Q: The surface in question belongs to a tail fiber assembly protein from Pantoea, and a small helical protein, the binder, covers it. These are the two chains.
Target sequence: MAKFYSATTGGFYSSEIHGNDMPEDVVSITDDAWQKLCDGQAAGKIITATATGKPRLSDPPALTEQELIVQAEDKKNALRADADYIIQPLQDAEDEDIATESEKALLSQWKVYRVQLSRVDTSAPSDIVWPQMPE
Starting binder sequence: SKEPKLSLEDRLKIRRLLEKLKEAEKKKDISKKDFKHALEIIQIFREKGLEKEAKKLADIYKEIQLATGDKLYKLFNEFIKLTEKIKKENQ

Backbone model:
């Protein structure tokens, strides 16, 4: 089955699946090349195109300062969401007066952690000291 | 050793990624962002030494990259189900 790559879309195509419905800039690739490119993505590489539109594996580029700030903000928000997810059932148990002593202790630890997360300043990403996740 | 391969932190990150994939599949609104989330899940399993499991997911991911329409949604659902199984078996 013939496989193709489009530098314009960054996508893979096959004649069996897409017929003639492909971007105009597709270049033909071997099945082996397709396998290696996909395996490389799964291992953390990115696909970039040569000047003639041929795909290759490359390392991800270094992040700019602004991208590092966004990355830190995303991490902070993700960790806050994790804390909310853990806290919710523990808080329900406490509210219904059925929390065990271990559940009460865990609830307190996670609430402290969530407060510490809210105070993290992401404007200087290299200086961040991330609070320790409970457990 | 007796130590589980996926930490609490790993399992929480996988949960967030799975929720994003599930929402996209439910809304039938799959984009490049979702392809990235699938790759992040595969990478977590690889980093934690779950190579065979990561390979199975990577094989589904290859099919996802060529799929269109209802087959794309079916493949994402298969990816989600396999990820949930792997997470449960390694907690």
């Amino acid at each position: 089955m013939a496989k193709f790559y489009s530098a314009t879309t960054g996508g893979f195509y096959s004649s069996e699946i897409h017929g003639n419905d492909m971007p105009e800039d597709v270049v033909s690739i071997t099945d082996d090349a397709w396998q290696k490119l996909c395996d490389g993505q799964a291992a953390g590489k990115i696909i970039t195109a040569t000047a003639t539109g041929k795909p290759r594996l490359s390392d991800p580029p270094a992040l700019t300062e602004q991208e590092l700030i966004v990355q830190a903000e995303d991490k902070k928000n993700a960790l806050r969401a994790d804390a909310d997810y853990i806290i919710q059932p523990l808080q329900d148990a406490e509210d219904e007066d059925i929390a065990t002593e271990s559940e009460k202790a865990l609830l307190s630890q996670w609430k402290v952690y969530r407060v510490q997360l809210s105070r993290v300043d992401t404007s200087a990403p290299s200086d961040i000291v991330w609070p320790q996740m409970p457990e | 050793s007796k130590e589980p391969k996926l930490s609490l932190e790993d399992r929480l990150k996988i949960r967030r990624l799975l929720e994003k994939l599930k929402e996209a599949e439910k809304k039938k609104d799959i984009s490049k962002k979702d392809f990235k989330h699938a790759l992040e899940i595969i990478q977590i399993f690889r980093e934690k030494g779950l190579e065979k499991e990561a390979k199975k997911l990577a094989d589904i991911y290859k099919e996802i990259q060529l799929a269109t329409g209802d087959k794309l949604y079916k493949l994402f659902n298969e990816f989600i189900k396999l990820t949930e199984k792997i997470k449960k078996e390694n907690q």
What does the covered surface offer?

A: It offers three neighbouring areas. One is a largely nonpolar patch around the target's Tyr85, Ile86 and Met133, with acidic Asp82 at its side. The second is a stretch of small and polar residues from Cys38 to Gly44. The third is a pocket lined by Phe12, Tyr13 and Trp34. In the starting model, binder helix 1 covers the first area with Leu12, helix 2 lies along the second with Leu39 and Ile42, and helix 3 fills the third with Leu66. No binder here has been made or tested; the structures and the binding effects are all computed.

Q: Start with L8H, near the beginning of helix 1. Leu8 only grazes the target's Trp110, Pro134 and Glu135. What does histidine do?

A: The variant ranks level with the parent sequence, which stays in place. His8 settles against Trp110 and no longer touches Pro134 or Glu135. Leucine has little contact to lose here, which may be why the exchange is neutral.

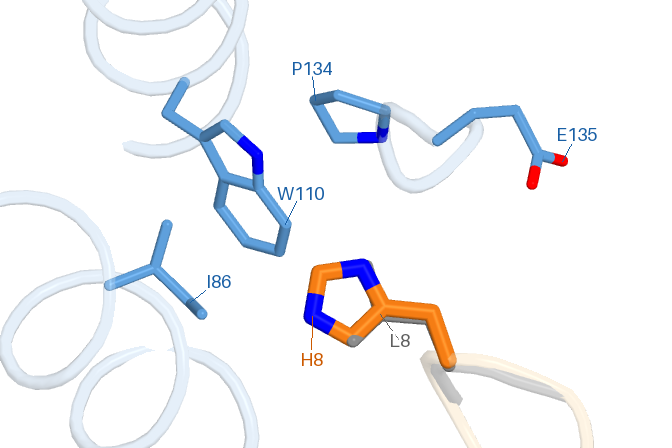
Close-up of L8H, with the old side chain in gray, the new one in orange and target residues including Trp110 and Pro134 in blue. Throughout, dashed lines are the polar contacts of just the one model drawn; only those that persist from model to model count as bonds in the text.

Q: Now two mutations in helix 2, L39M/R46P. Leu39 packs against the target's Gln41, and Arg46 against its Ala43. How does the pair fare?

A: It scores about the same as the parent sequence, which is kept. Met39 holds the contact with Gln41, while Pro46 has no lasting contact. Nearby, binder Gln43 now packs against Ala42 and Ala43, and Lys62 against Gln35. Those gains possibly offset the loss at 46, but the pair cannot show what either mutation does alone.

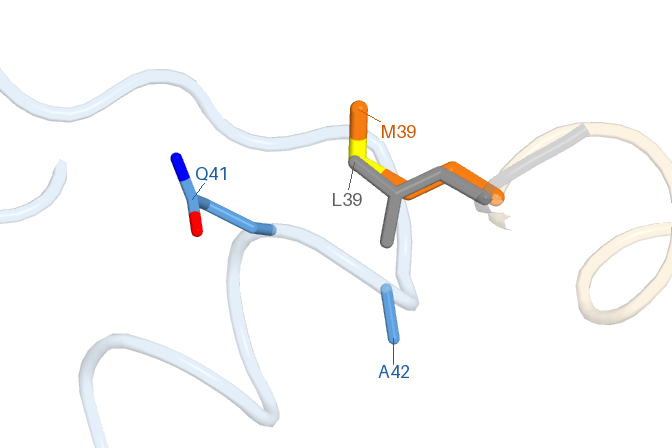
Close-up of L39M beside the target's Gln41 and Ala42.

Q: Next is A58W, in helix 3. Ala58 is small and scarcely meets the target's Ala42. What if tryptophan takes its place?

A: This variant ranks lower, so the parent sequence is unchanged. Trp58 does pack against Cys38 and Ala42, and Leu66 gains Ile17. In exchange, Lys62 loses its contact with Cys38 and its salt bridge with Asp39, and Arg46 comes away from Ala43. The likely reason is size: a bulky ring crowds a place that suits a small residue.

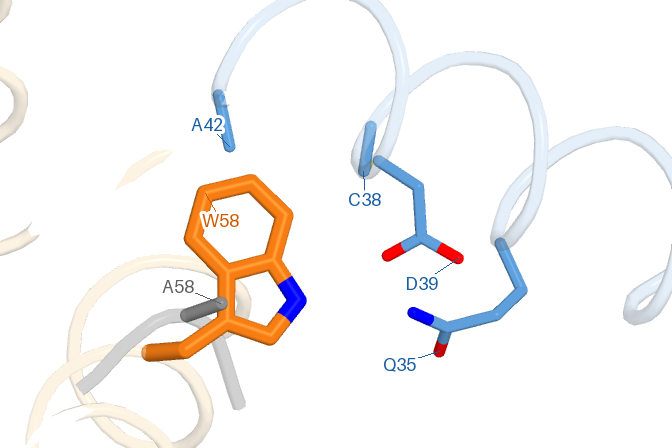
Close-up of A58W with the target's Gln35, Cys38, Asp39 and Ala42.

Q: L12R goes to the middle of helix 1, where Leu12 touches the target's Asp82, Tyr85, Ile86 and Met133. Does arginine work there?

A: The variant scores below the parent sequence, which remains the reference. Arg12 keeps only Asp82 and gives up the other three residues. Its neighbours loosen too: Arg15 leaves Tyr85, and Arg16 no longer packs against Asp82. A charged side chain is probably a poor substitute for leucine on a mostly nonpolar patch, even with an acid close by.

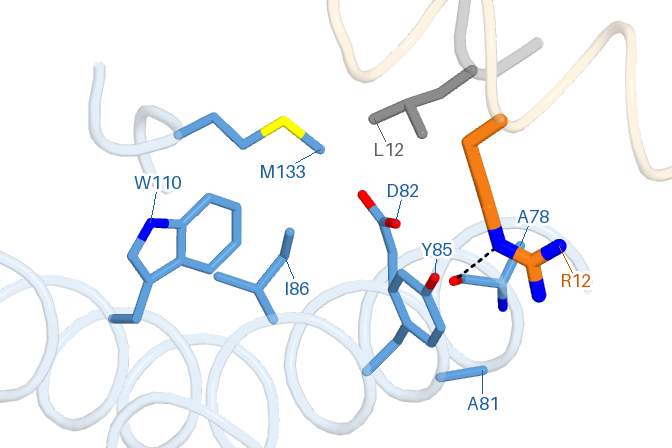
Close-up of L12R with target residues including Asp82, Tyr85, Ile86 and Met133.

Q: Y61F, in helix 3, removes a single hydroxyl group. Tyr61 has only slight contact with the target's Gln41. What follows?

A: The variant ranks higher and becomes the new parent sequence. Phe61 meets Gln41 as lightly as tyrosine did, and no other contact changes, so the contacts do not explain the gain. What is clear is that the prediction favors the less polar ring, and that this mutation alone accounts for the difference.

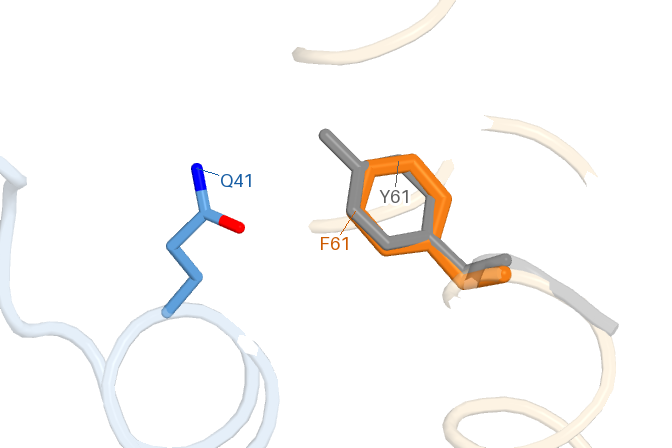
Close-up of Y61F near the target's Gln41.

Q: E9D/K32R keeps the charge at both positions. Glu9, in helix 1, packs against the target's Met133; Lys32, in helix 2, hydrogen-bonds to the backbone of Thr9. What changes?

A: Very little: the variant scores on a par with the parent sequence, which stays. Asp9 still packs against Met133, though it now lies near Asp82, which has the same charge. Arg32 hydrogen-bonds to the backbone of Gly10 instead, and packs against that residue. Like-for-like charge may be enough to keep the predicted binding steady.

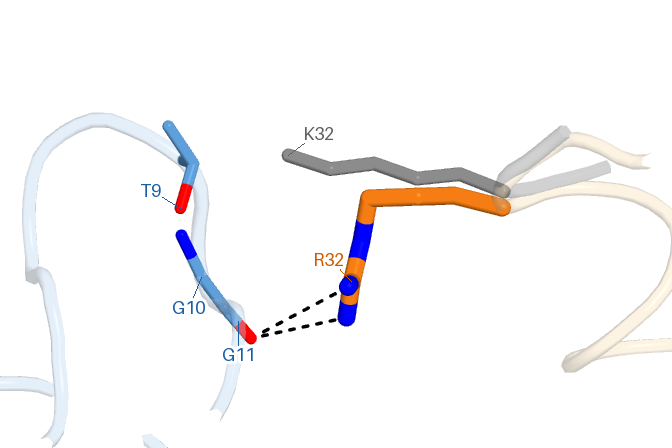
Close-up of K32R with the target's Thr9, Gly10 and Gly11.

Q: I42A shortens a side chain in the middle of helix 2. The binder's Ile42 packs against the target's Ala42. Is the extra length needed?

A: It appears so, since the variant ranks lower and the parent sequence holds. The new alanine makes no lasting contact. Leu39 reaches the target's Ala42 and Lys62 reaches Gln35, but binder Asp59 also comes close to Asp39, acid beside acid. The plainest inference is that alanine is too short to replace the nonpolar contact isoleucine makes.

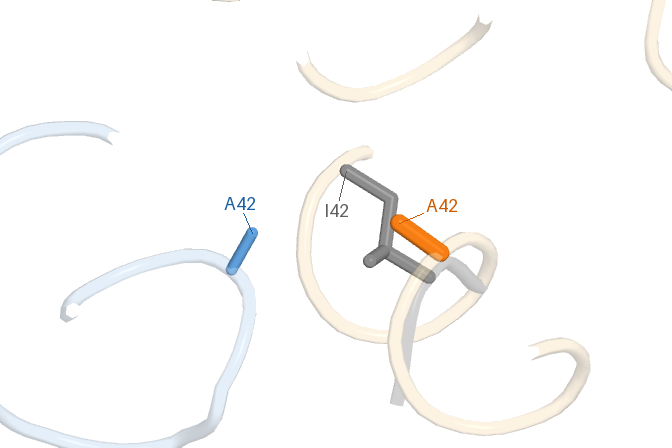
Close-up of I42A facing the target's Ala42.

Q: R46F/L66Q joins a mutation late in helix 2 to one in helix 3. Arg46 rests on the target's Ala43, while Leu66 packs against Lys3, Phe12, Tyr13 and Trp34. What is the outcome?

A: The variant ranks far lower, and the parent sequence stands. Phe46 shifts to Ala42. Gln66 keeps Lys3 and Trp34 and adds Ile17, but loses Phe12 and Tyr13. Gln43 gains a hydrogen bond to the backbone of Gln41, while Lys62 loses its salt bridge with Asp39. A polar side chain in an aromatic pocket is a plausible cause, though the two mutations are not separated.

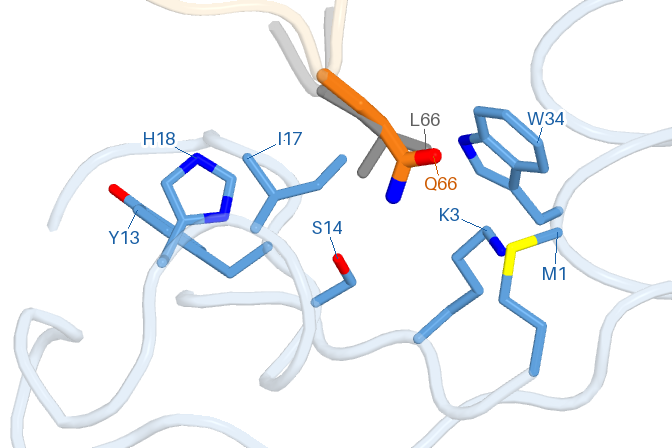
Close-up of L66Q with target residues including Lys3, Tyr13, Ile17 and Trp34.

Q: K62S, also in helix 3, removes a positive charge. Lys62 packs against the target's Trp34 and Cys38 and forms a salt bridge with Asp39. How much does that matter?

A: Hardly at all by this prediction: the variant ranks alongside the parent sequence, which is retained. Ser62 still packs against Trp34 and Cys38, and only the salt bridge goes. That suggests the charge pair adds little to the predicted binding.

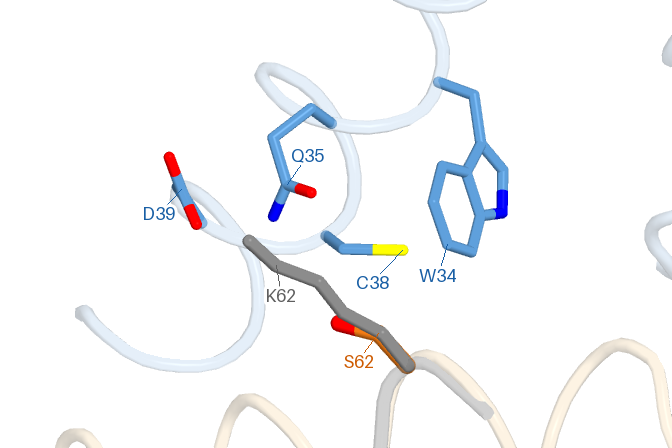
Close-up of K62S with the target's Trp34, Gln35, Cys38 and Asp39.

Q: E9Y/L12K changes two positions in helix 1, placing an aromatic ring near Met133 and a positive charge near Asp82. Does the pair help?

A: No, it scores below the parent sequence, which carries on. Tyr9 leaves Met133 for Lys75, Ala78 and Leu79. Lys12 forms a salt bridge with Asp82 but loses Tyr85, Ile86 and Met133. Arg15 also loses Tyr85, and Arg16 no longer packs against Ala78 or Asp82. The salt bridge perhaps fails to repay the lost nonpolar contact, though the mutations' shares are unknown.

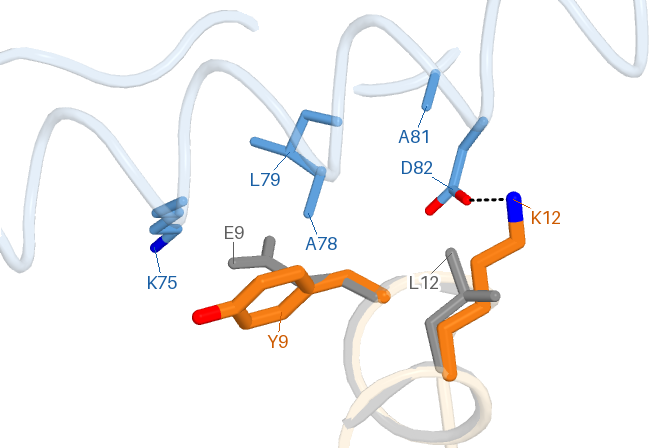
Close-up of E9Y/L12K, the old binder laid onto the new pose, with target residues including Lys75, Ala78, Leu79 and Asp82.

Q: L8F/Q65R enlarges one side chain in helix 1 and one in helix 3. In the parent, Leu8 packs against the target's Trp110, and Gln65 packs against Phe12 and hydrogen-bonds with Gln41. What do the larger residues bring?

A: They bring more contacts, yet the variant ranks lower and the parent sequence stays. Phe8 touches Ile86, Trp110 and Glu135. Arg65 keeps both earlier contacts and adds a hydrogen bond to the backbone of Gly10. Nothing in these contacts explains the drop, and neither mutation can be singled out.

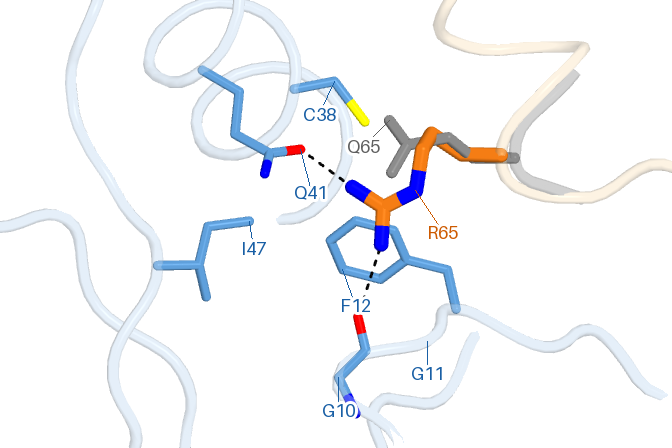
Close-up of Q65R with target residues including Gly10, Phe12 and Gln41.

Q: Q43R/Q65S lengthens a side chain in helix 2 and shortens one in helix 3. Gln43 just brushes the target's Ala42, Ala43 and Gly44. Where does this land?

A: It lands level with the parent sequence, which is not replaced. Arg43 packs against Ala43 and Gly44 and hydrogen-bonds to the backbone of Gln41. Ser65 gives up Phe12 and Gln41 for a hydrogen bond with Trp34. Elsewhere, Leu39 gains Ala42 and Lys62 gains Gln35. Gains and losses may simply balance.

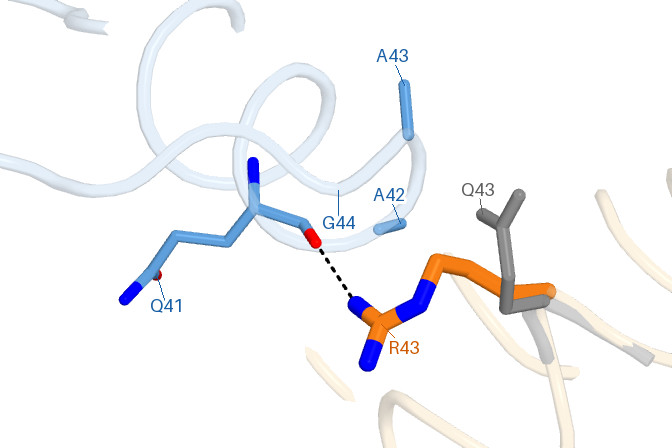
Close-up of Q43R with the target's Gln41, Ala42, Ala43 and Gly44.

Q: L12E returns to the middle of helix 1, this time with a negative charge. What happens?

A: The variant ranks lower, leaving the parent sequence as it was. Glu12 loses all four of leucine's contacts, packs against Asn77 and Ala78, and lies near Asp74, another acid. Around it, Leu8 gains Asp82, Glu9 trades Met133 for Lys75, Arg16 trades Ala78 for Val70, and Arg15 loses Tyr85. An acid likely suits neither the nonpolar patch nor the acidic residues beside it.

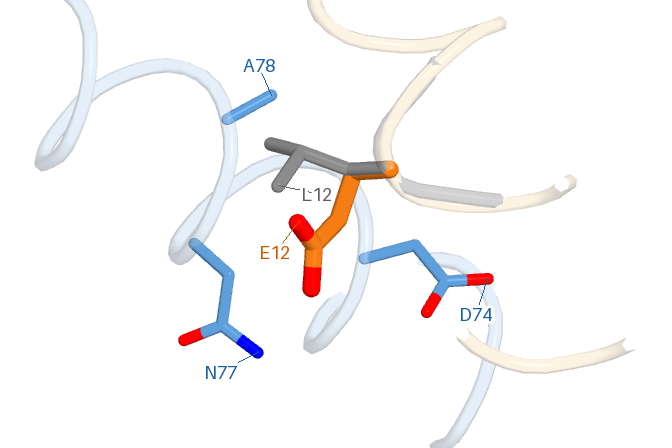
Close-up of L12E, the old binder laid onto the new pose, with the target's Asp74, Asn77 and Ala78.

Q: L39H puts a polar ring in helix 2, where Leu39 packs against the target's Gln41. Is that an improvement?

A: Far from it: the variant scores well below the parent sequence, which remains. Yet His39 packs against Gln41 and Ala42 and hydrogen-bonds to the backbone of Gln41, and Leu8 gains Met133. The contacts show no loss that would account for the result. Polarity at this position is a possible cause, but only an inference.

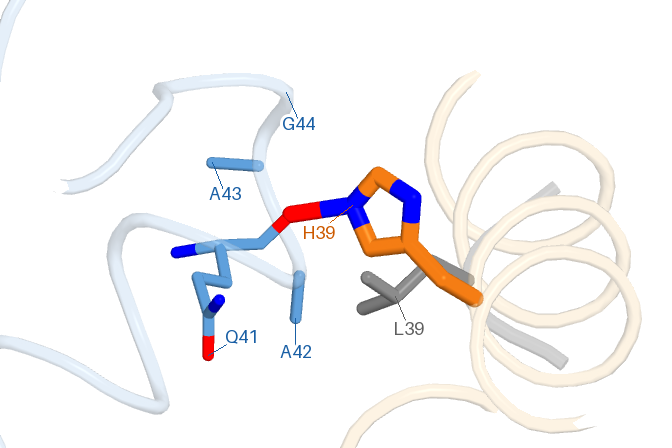
Close-up of L39H with the target's Gln41, Ala42, Ala43 and Gly44.

Q: Q65T/T68I pairs a shorter side chain in helix 3 with a nonpolar one in the loop just after it. Thr68 barely meets the target's Ile17 and His18. What does the pair do?

A: It ranks higher and becomes the parent sequence. Thr65 still packs against Phe12 and exchanges its hydrogen bond with Gln41 for one with Trp34. Ile68 now packs against Ile17 and His18. Leu39 also gains Ala42, while Gln43 packs against Gly44 and hydrogen-bonds to the backbone of Gln41. The added nonpolar contact at 68 may help, but the credit belongs to the pair.

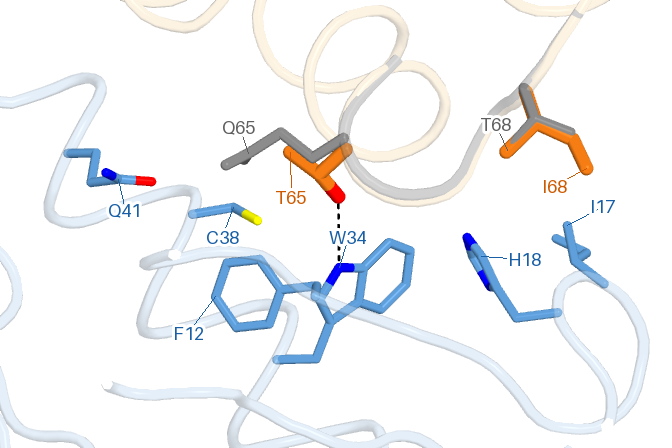
Close-up of Q65T/T68I with target residues including Phe12, Ile17, His18 and Trp34.

Q: T65K/L66M alters two adjacent residues in helix 3, beside the aromatic pocket. Can lysine and methionine serve there?

A: Together they rank far lower, so the parent sequence stays. Lys65 packs against Phe12 and Cys38 and hydrogen-bonds with Gln41, losing Trp34. Met66 keeps all of leucine's contacts and adds Ser14 and Ile17. Gln43 loses Gly44, and Lys62 loses Gln35. Those small losses do not explain so large a drop, and the pair leaves the cause open.

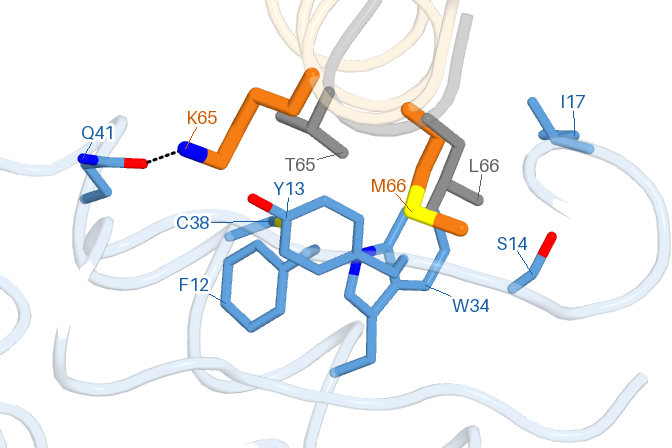
Close-up of T65K/L66M with target residues including Phe12, Tyr13, Trp34 and Gln41.

Q: L39S/T65L makes helix 2 more polar at one position and helix 3 less polar at another. How does it compare?

A: It scores far below the parent sequence, which is kept. Ser39 holds Ala42 but loses Gln41. Leu65 packs against Phe12, Cys38 and Gln41 without the hydrogen bond to Trp34. Phe61 gains Gln41 and Ala42. Gln43 gains Ala43 but loses Gly44 and its hydrogen bond to the backbone of Gln41, and Arg46 loses Ala43. Serine's small, polar side chain may be part of the problem, but the mutations are not isolated.

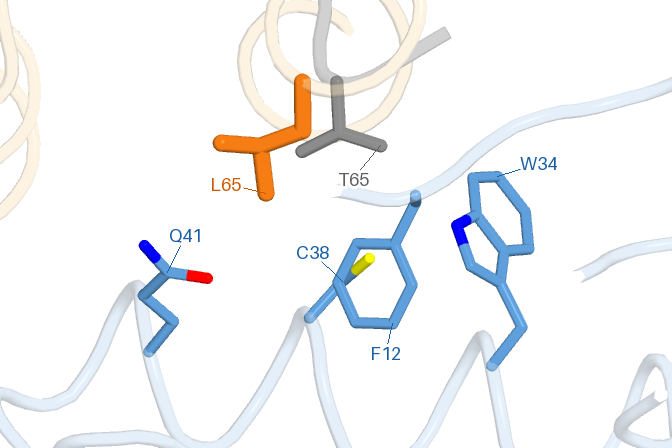
Close-up of T65L with the target's Phe12, Trp34, Cys38 and Gln41.

Q: Which design is best overall?

A: The one carrying Y61F/Q65T/T68I. It ranks far higher than the starting design, and its interface is predicted with confidence.
Best binder sequence: SKEPKLSLEDRLKIRRLLEKLKEAEKKKDISKKDFKHALEIIQIFREKGLEKEAKKLADIFKEITLAIGDKLYKLFNEFIKLTEKIKKENQ

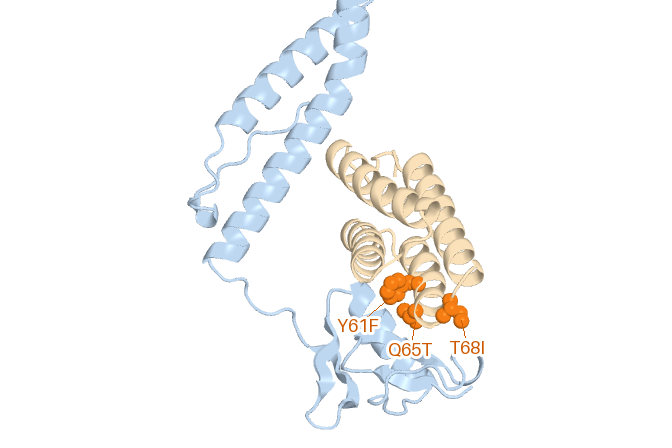
The whole final complex, with the target in pale blue, the binder in pale orange and the side chains that differ from the start as orange spheres.

Q: So what does this target want from a binder?

A: The predictions favor a nonpolar core with modest polar support. Position 12 needs a large nonpolar residue against Tyr85, Ile86 and Met133: arginine and glutamate each rank lower alone, as does lysine alongside E9Y. Position 42 favors isoleucine over alanine. Position 39 favors leucine; methionine is tolerated alongside R46P, histidine alone does badly, and serine does badly in a pair. Leucine at 66 looks best for the aromatic pocket, though glutamine and methionine were only tried with partners.

Position 58 should avoid tryptophan's bulk, and 61 prefers phenylalanine to tyrosine. Threonine at 65 with isoleucine at 68 is favored as a pair, with the share of each unknown. The edges are more forgiving: histidine at 8 and serine at 62 change little, as do the charge-keeping swaps at 9 and 32 made together. The main thing to avoid is giving up nonpolar contact for a charge, even one that can pair with Asp82. Nor is a longer list of contacts a guarantee, since several variants gain contacts and still rank lower.